# Mutating a nanobody against the copper chaperone PCu(A)C

The surface this nanobody covers is a patch of strands and neighboring loops, rich in methionine and dotted with charged side chains. It belongs to the copper chaperone PCu(A)C from Thiothrix lacustris, shown here as a sequence that may be a single domain.

Target: MGNVNADETKPASTAADSITIETPEVRSTPPGQMVSGAFMTLKNTSATDIELIAAQSDIAKVTEIHESGMKDGMMFMNKVEKISVPANSATELKPGSFHIMLIDLKNPLTSGEKASITLTFADNSQKTVEAAVVDVSK

Starting nanobody: QVQLVESGGGLVQAGGSLRLSCAASGIVSSFDFMAWYRQDPGKQRALVARIYSDGDTSYDDSVKGRFTISRDNAKNTVHLQMNSLKPEDTAVYYCNAFSAGPMEQYWGQGTQVTVSS

A model of the two together, with the target as the first chain:
């Protein structure tokens, strides 16, 4: 006998509705640099795994999602098609891990400015946040 | 102290070919991507081609089918094979590399490519 529970109904919601974005930041650029990164924590408050599949920003001509890490003592970096945010959990986008790449910046990024980042999830819902442009720590 | 050094530029007749090369020197590090940009007279630098460490590539539409970017990850070198060159390809070409760890982009000094009609 299946464990079907009629009380498991939840209101329909989008992935974007279930994602809380914490500490969204964009790294400022030194003179002559045309690439930067966006960093944040994606917190999934739902019981369903959520996948980030794209990011966009009008401050760059190209925006990509990436994974980097270490394998066999060597750093790797790959463009990825998605970043998973498991149910009732969080995924941190940070240097050396998952992150958003802002490529061919239209203007230099100066600390104290703000940048709009739009995230697209696998159900095609979107969420836009304003990220603070900050200097590279350390 | 990453330094990028370009070579292979020069003068070539329209329809000809050139191969640009760029090598990283100094501290050897892993690069997320390496790329070629060019700066037309009176304009800002623009992407020509980019190649990621996994071999994935991206090209500006104006060079697709004529230019081929390649890299050797072990030597931290990148090459641009430029075929069917046109006078409009005349520019200073800059080698570029990006390291995701420090989130830093590095530039070469540039090499002149001149395509005569």
């Amino acid at each position: 006998m299946g464990n079907v529970n009629a009380d498991e109904t939840k209101p329909a919601s989008t992935a974007a509705d279930s994602i809380t974005i914490e500490t969204p930041e964009v790294r400022s650029t030194p003179p002559g640099q045309m690439v930067s990164g966006a960093f944040m924590t994606l917190k999934n408050t739902s019981a369903t795994d959520i996948e980030l599949i794209a990011a966009q920003s009008d401050i760059a001509k190209v925006t990509e999602i990436h994974e980097s890490g270490m394998k066999d003592g060597m750093m790797f970096m790959n463009k990825v098609e998605k970043i998973s945010v498991p149910a009732n959990s969080a995924t941190e986008l940070k240097p050396g891990s998952f992150h958003i790449m802002l490529i061919d910046l239209k203007n230099p990024l100066t600390s104290g400015e703000k940048a709009s980042i739009t995230l697209t999830f696998a159900d095609n819902s979107q969420k836009t946040v304003e990220a603070a442009v900050v200097d590279v720590s350390k | 102290q990453v330094q990028l050094v370009e070579s292979g530029g020069g003068l070539v007749q329209a329809g000809g070919s050139l191969r640009l090369s760029c090598a990283a020197s100094g501290i050897v590090s892993s690069f997320d991507f390496m790329a070629w940009y060019r700066q037309d007279p009176g304009k800002q630098r623009a992407l020509v081609a980019r190649i990621y460490s996994d071999g994935d590539t991206s090209y500006d539409d104006s060079v697709k089918g004529r230019f081929t970017i390649s890299r050797d990850n072990a030597k931290n070198t990148v090459h641009l094979q430029m075929n069917s060159l046109k006078p409009e390809d005349t520019a200073v070409y800059y080698c570029n590399a990006f390291s995701a760890g420090p989130m830093e982009q590095y530039w070469g000094q540039g090499t002149q490519v001149t395509v005569s009609s």

All structures and outcomes here are computed, so each verdict on binding is a prediction rather than a measurement. Numbering runs sequentially along each chain, with no antibody scheme. Every step mutates the incumbent, the best design so far, and is compared with it.

## Step 1: E104R

The binder's E104, in CDR3, only grazes the target's Q33. What does reversing its charge do?

Prediction: computed binding goes up, and E104R enters the incumbent. The arginine merely brushes the target's P30 and Q33, so direct contacts do not explain the gain.

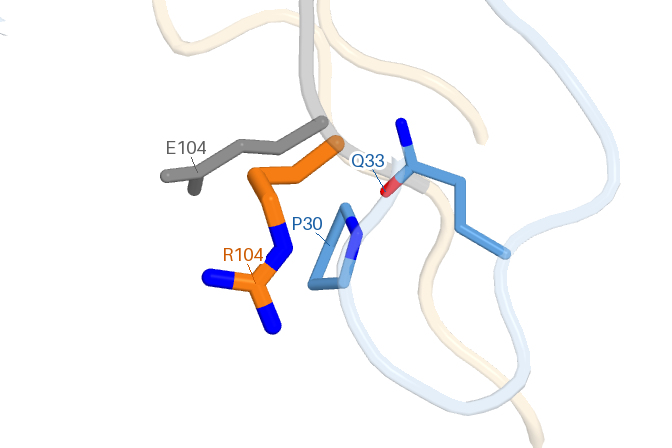
E104R near the target's P30 and Q33, with the old side chain in gray, the new one in orange and target residues in blue. In every panel, a dashed line is a polar contact in that particular model; a bond that most other predictions lack is treated as absent in the text.

## Step 2: M103Q

The binder's M103, also in CDR3, rests against the target's R27, and its backbone hydrogen-bonds to the target's Q33. How does a polar side chain of similar length fare?

Prediction: affinity decreases, and the incumbent stays. Glutamine keeps the backbone bond but loses the packing, while the binder's R50 moves its salt bridge from the target's D104 to E64. This position may prefer a nonpolar side chain.

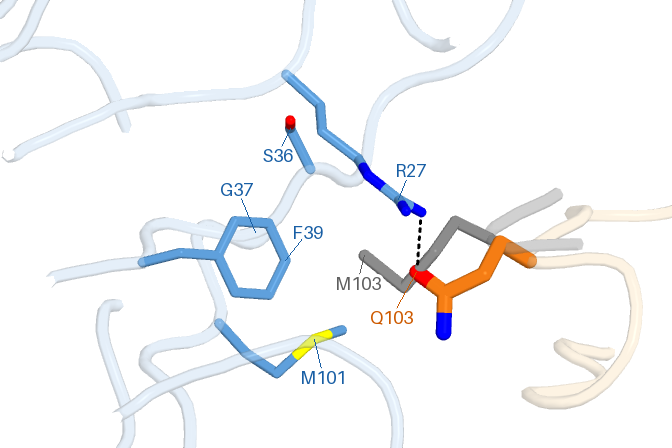
M103Q with the target's R27, S36, G37, F39 and M101.

## Step 3: G101Y

The binder's G101, in CDR3, hardly reaches the target's M75. What happens with a tyrosine here?

Prediction: computed binding is about the same, so glycine remains. The ring packs against the target's M75, while the binder's M103 shifts from the target's R27 to S36. The added contact may be too peripheral to matter.

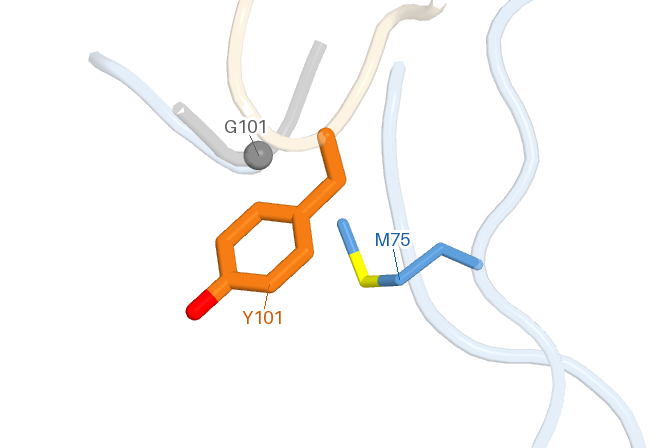
G101Y beside the target's M75.

## Step 4: R50L and F98L

The binder's R50, in CDR2, forms a salt bridge with the target's D104, and its F98, in CDR3, lies against the target's V35, M77 and M101. What if both become leucine?

Prediction: the pair is expected to destabilize the complex and is dropped. L50 trades the salt bridge for packing on the target's I103, and L98 no longer reaches M77. The binder's Y37 also loses its hydrogen bond to the target's D104, although the binder's L47 picks up contacts there. Either the lost charge or the lost ring could be responsible.

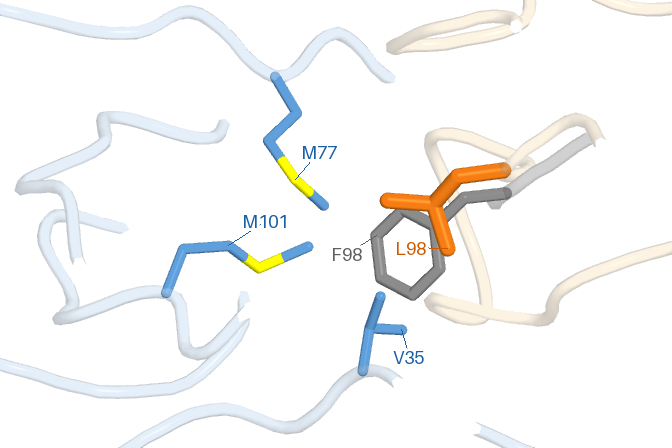
F98L with the target's V35, M77 and M101.

## Step 5: D56E and M103Q

The binder's D56, in CDR2, has no stable target contact, while its M103 leans on the target's R27. What comes of lengthening the acid alongside the glutamine swap?

Prediction: the effect on binding is negative, and neither mutation is kept. E56 gains a salt bridge to the target's K79, and Q103 hydrogen-bonds to R27 but loses the backbone bond to Q33. These new polar links apparently do not make up for replacing methionine.

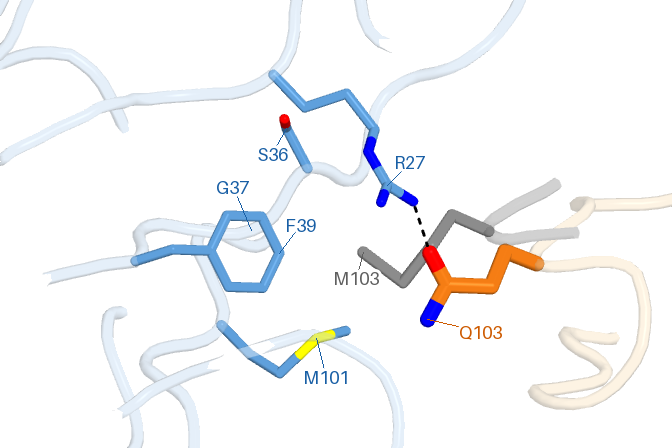
M103Q, in the double mutant, with the target's R27, S36, G37, F39 and M101.

## Step 6: Q105D

The binder's Q105, in CDR3, packs along the target's Q33, M34 and V35. Its side chain hydrogen-bonds to the backbone of M34 and V35, and its own backbone bonds to Q33. How does aspartate compare?

Prediction: computed binding goes down, so glutamine stays. Aspartate still touches the target's Q33 and V35, but of the hydrogen bonds only the one to M34 survives. It is shorter and cannot donate a side-chain hydrogen bond, which probably makes it a poorer partner for exposed backbone.

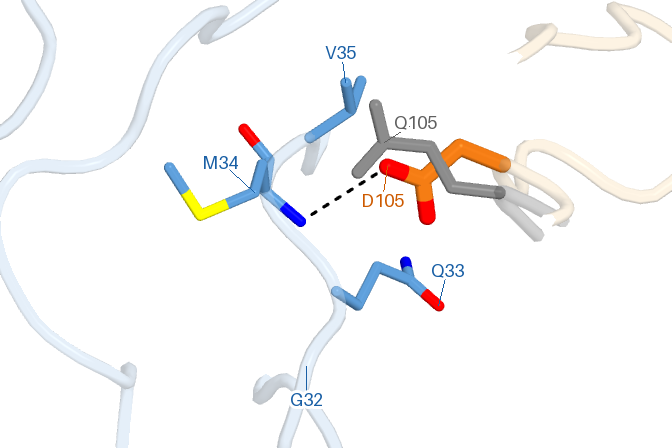
Q105D with the target's G32, Q33, M34 and V35.

## Step 7: Q105S

The binder's Q105 again starts out against the target's Q33, M34 and V35. What does a small, uncharged serine do there?

Prediction: affinity decreases sharply, and the incumbent holds. The variant has no reliable modeled placement, so its contacts cannot be read. Together with aspartate, it suggests that polarity is not enough without glutamine's reach and amide group.

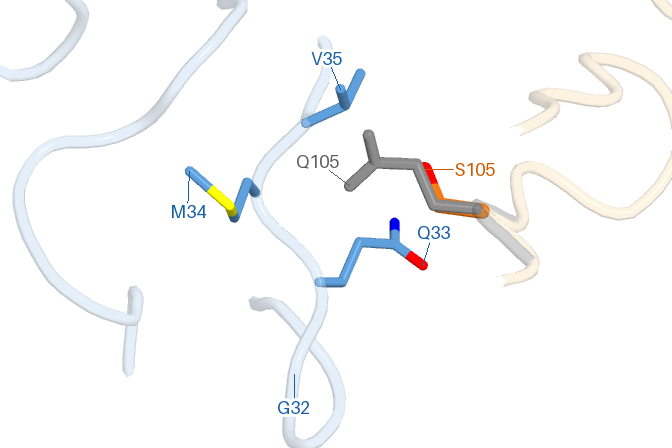
Q105S laid onto the incumbent's pose, with the target's G32, Q33, M34 and V35.

## Step 8: S29D and F33R

In the binder's CDR1, S29 makes no lasting contact and F33 lightly touches the target's V35, M77 and M101. What follows from charging both?

Prediction: the effect is strongly negative, and both are discarded. No trustworthy pose emerges. A charged arginine facing those nonpolar residues is a plausible cause, though S29D could also contribute.

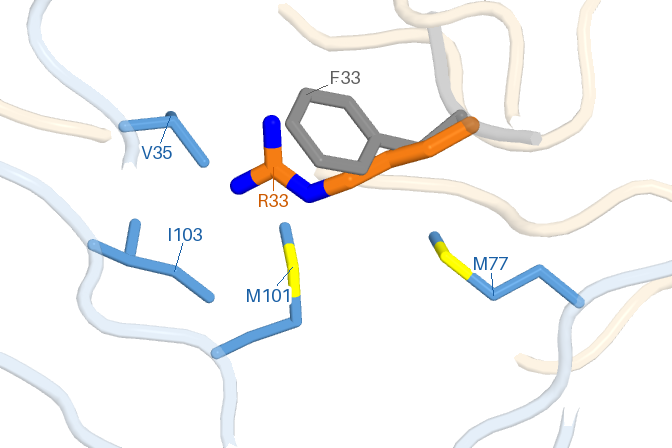
F33R with the target's V35, M77, M101 and I103.

## Step 9: R50Y and Q105V

The binder's R50 pairs with the target's D104, and its Q105 bonds to the target's Q33 to V35 stretch. How do tyrosine and valine perform in their places?

Prediction: computed binding goes far down, leaving the incumbent in place. The modeled docking is too uncertain to interpret. Tyrosine cannot form the salt bridge and valine has no side-chain hydrogen bonds to offer, but their separate costs are unknown.

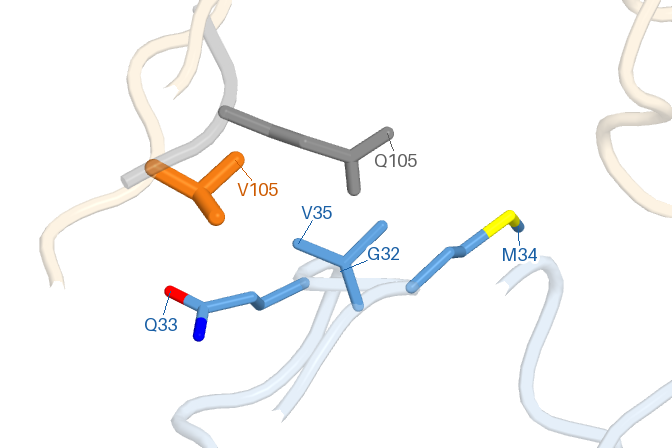
Q105V with the target's G32, Q33, M34 and V35.

## Step 10: F33W and M103F

The binder's F33 skims the target's V35, M77 and M101, and its M103 sits against the target's R27. What do bulkier aromatic side chains do at both sites?

Prediction: the pair is expected to stabilize the complex, and both mutations join the incumbent. W33 packs against the target's V35, M77, M101 and I103. F103 keeps the backbone bond to Q33 and lies on S36 and M101.

Elsewhere, the binder's Q44 gains contacts with the target's M34 and L105, while its Q105 loses the bond to the V35 backbone. Fuller coverage of the nonpolar patch is a likely reason for the gain, though neither mutation can be credited alone.

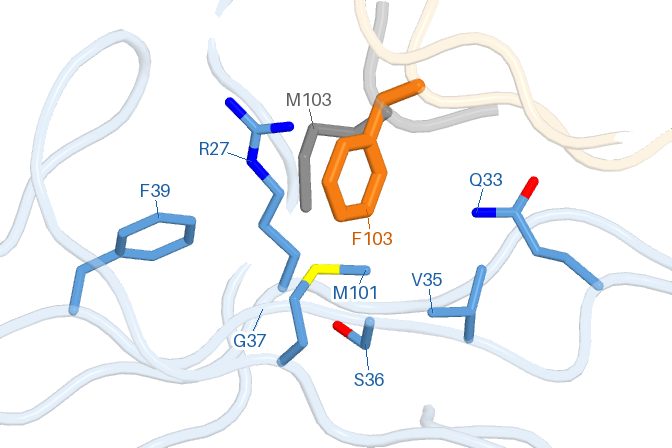
M103F with the target's R27, Q33, V35, S36, G37, F39 and M101.

## Step 11: D32Y

The binder's D32, in CDR1, touches the target's M77 and hydrogen-bonds to its backbone. What does exchanging the acid for tyrosine do?

Prediction: affinity increases, and D32Y is carried forward. The hydrogen bond goes, but the ring packs on the target's H66 and M77. The binder's F103 also takes over contact with M77 from W33. A broad ring probably suits these histidine and methionine side chains better than a small charged group does.

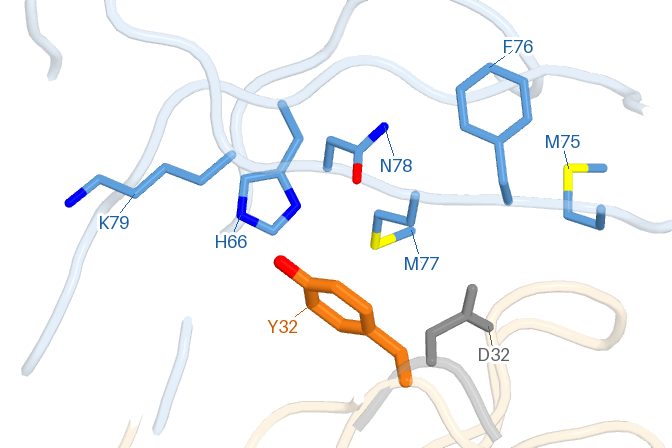
D32Y with the target's H66, M75, F76, M77, N78 and K79.

## Step 12: S53N and G101R

The binder's S53, in CDR2, has no persistent contact, and its G101 just grazes the target's M75. What changes with asparagine and arginine?

Prediction: the effect is neutral, and the incumbent is retained. N53 brushes the target's M77 and R101 packs on M75, while the binder's F103 gains contact with the target's V35 and loses its backbone bond to Q33. As with tyrosine, reaching M75 seems to bring little.

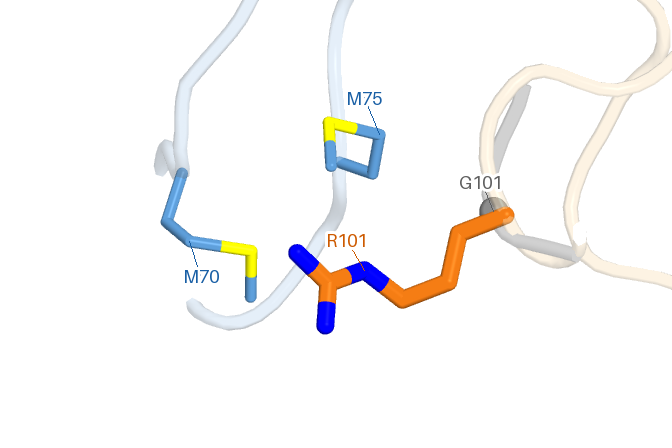
G101R with the target's M70 and M75.

## Step 13: S53N

The binder's S53 still has no regular partner on the target. What does asparagine do by itself?

Prediction: computed binding is essentially unchanged, so serine stays. Asparagine makes no stable contact either, which suggests the position lies outside the working interface.

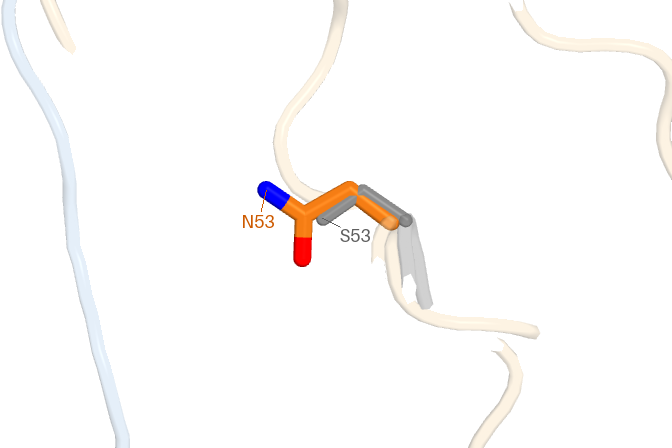
S53N, with no target residue close enough to be drawn.

## Step 14: Y52I

In the starting design, the binder's Y52, in CDR2, hydrogen-bonds to the target's E64 and packs on H66. In the incumbent it only brushes E64. How does isoleucine fare?

Prediction: the effect is positive, and Y52I becomes part of the incumbent. Isoleucine has no consistent contact with the target, so the contacts leave this gain unexplained.

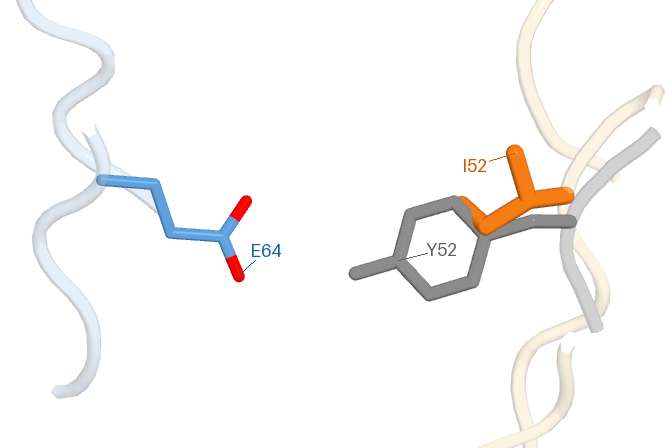
Y52I near the target's E64.

## Step 15: S30Y

The binder's S30, in CDR1, faintly touches the target's M74 and M75. What does a tyrosine do in its place?

Prediction: affinity stays about level, and the mutation is not kept. Tyrosine skims the target's M74, M75, F76 and M77 without settling on them, and the binder's Q44 loses its bond to the target's L105 backbone. Such glancing contacts probably add little.

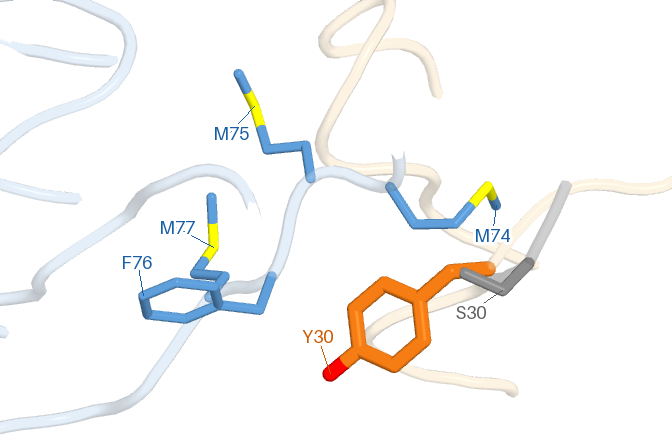
S30Y with the target's M74, M75, F76 and M77.

## The resulting design

The best design is the incumbent from step 14, carrying D32Y, F33W, Y52I, M103F and E104R. Its predicted binding is far better than that of the starting nanobody, and its interface is modeled with confidence.

Final nanobody: QVQLVESGGGLVQAGGSLRLSCAASGIVSSFYWMAWYRQDPGKQRALVARIISDGDTSYDDSVKGRFTISRDNAKNTVHLQMNSLKPEDTAVYYCNAFSAGPFRQYWGQGTQVTVSS

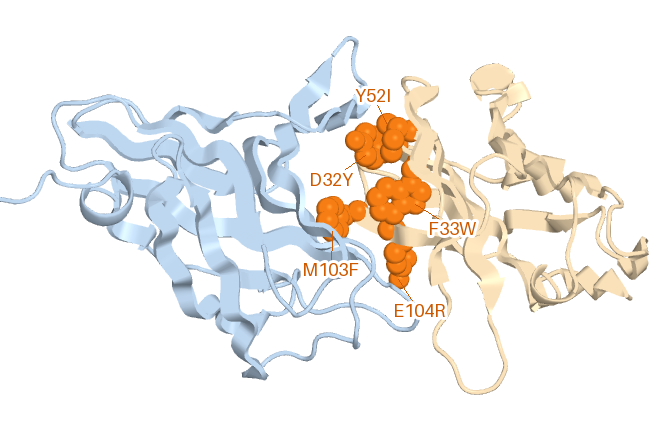
The whole final complex, with the target in pale blue, the binder in pale orange and the side chains that differ from the start as orange spheres.

## What this target wants from a binder

The predictions favor aromatic side chains over the nonpolar patch formed by the target's V35, M77, M101 and I103. The binder's W33, F98 and F103 cover it, while Y32 extends the packing to the target's H66.

Around that patch, they favor specific polar partners. Glutamine at binder position 105 follows the target's Q33 to V35 stretch, and every shorter replacement tried lowers predicted binding, alone or in a pair. The binder's R50 and Y37 engage the target's D104, and both variants lacking R50 fare worse, though each has a second mutation. The framework helps too, with the binder's Q44 and W107 packing on the target's M34 and bonding to loop backbone.

Arginine at binder position 104 and isoleucine at 52 are also favored, for reasons the contacts do not reveal. The predictions argue against glutamine at binder position 103 and, less certainly, a charge at 33. Extra bulk at binder positions 30, 53 and 101 brings no computed benefit.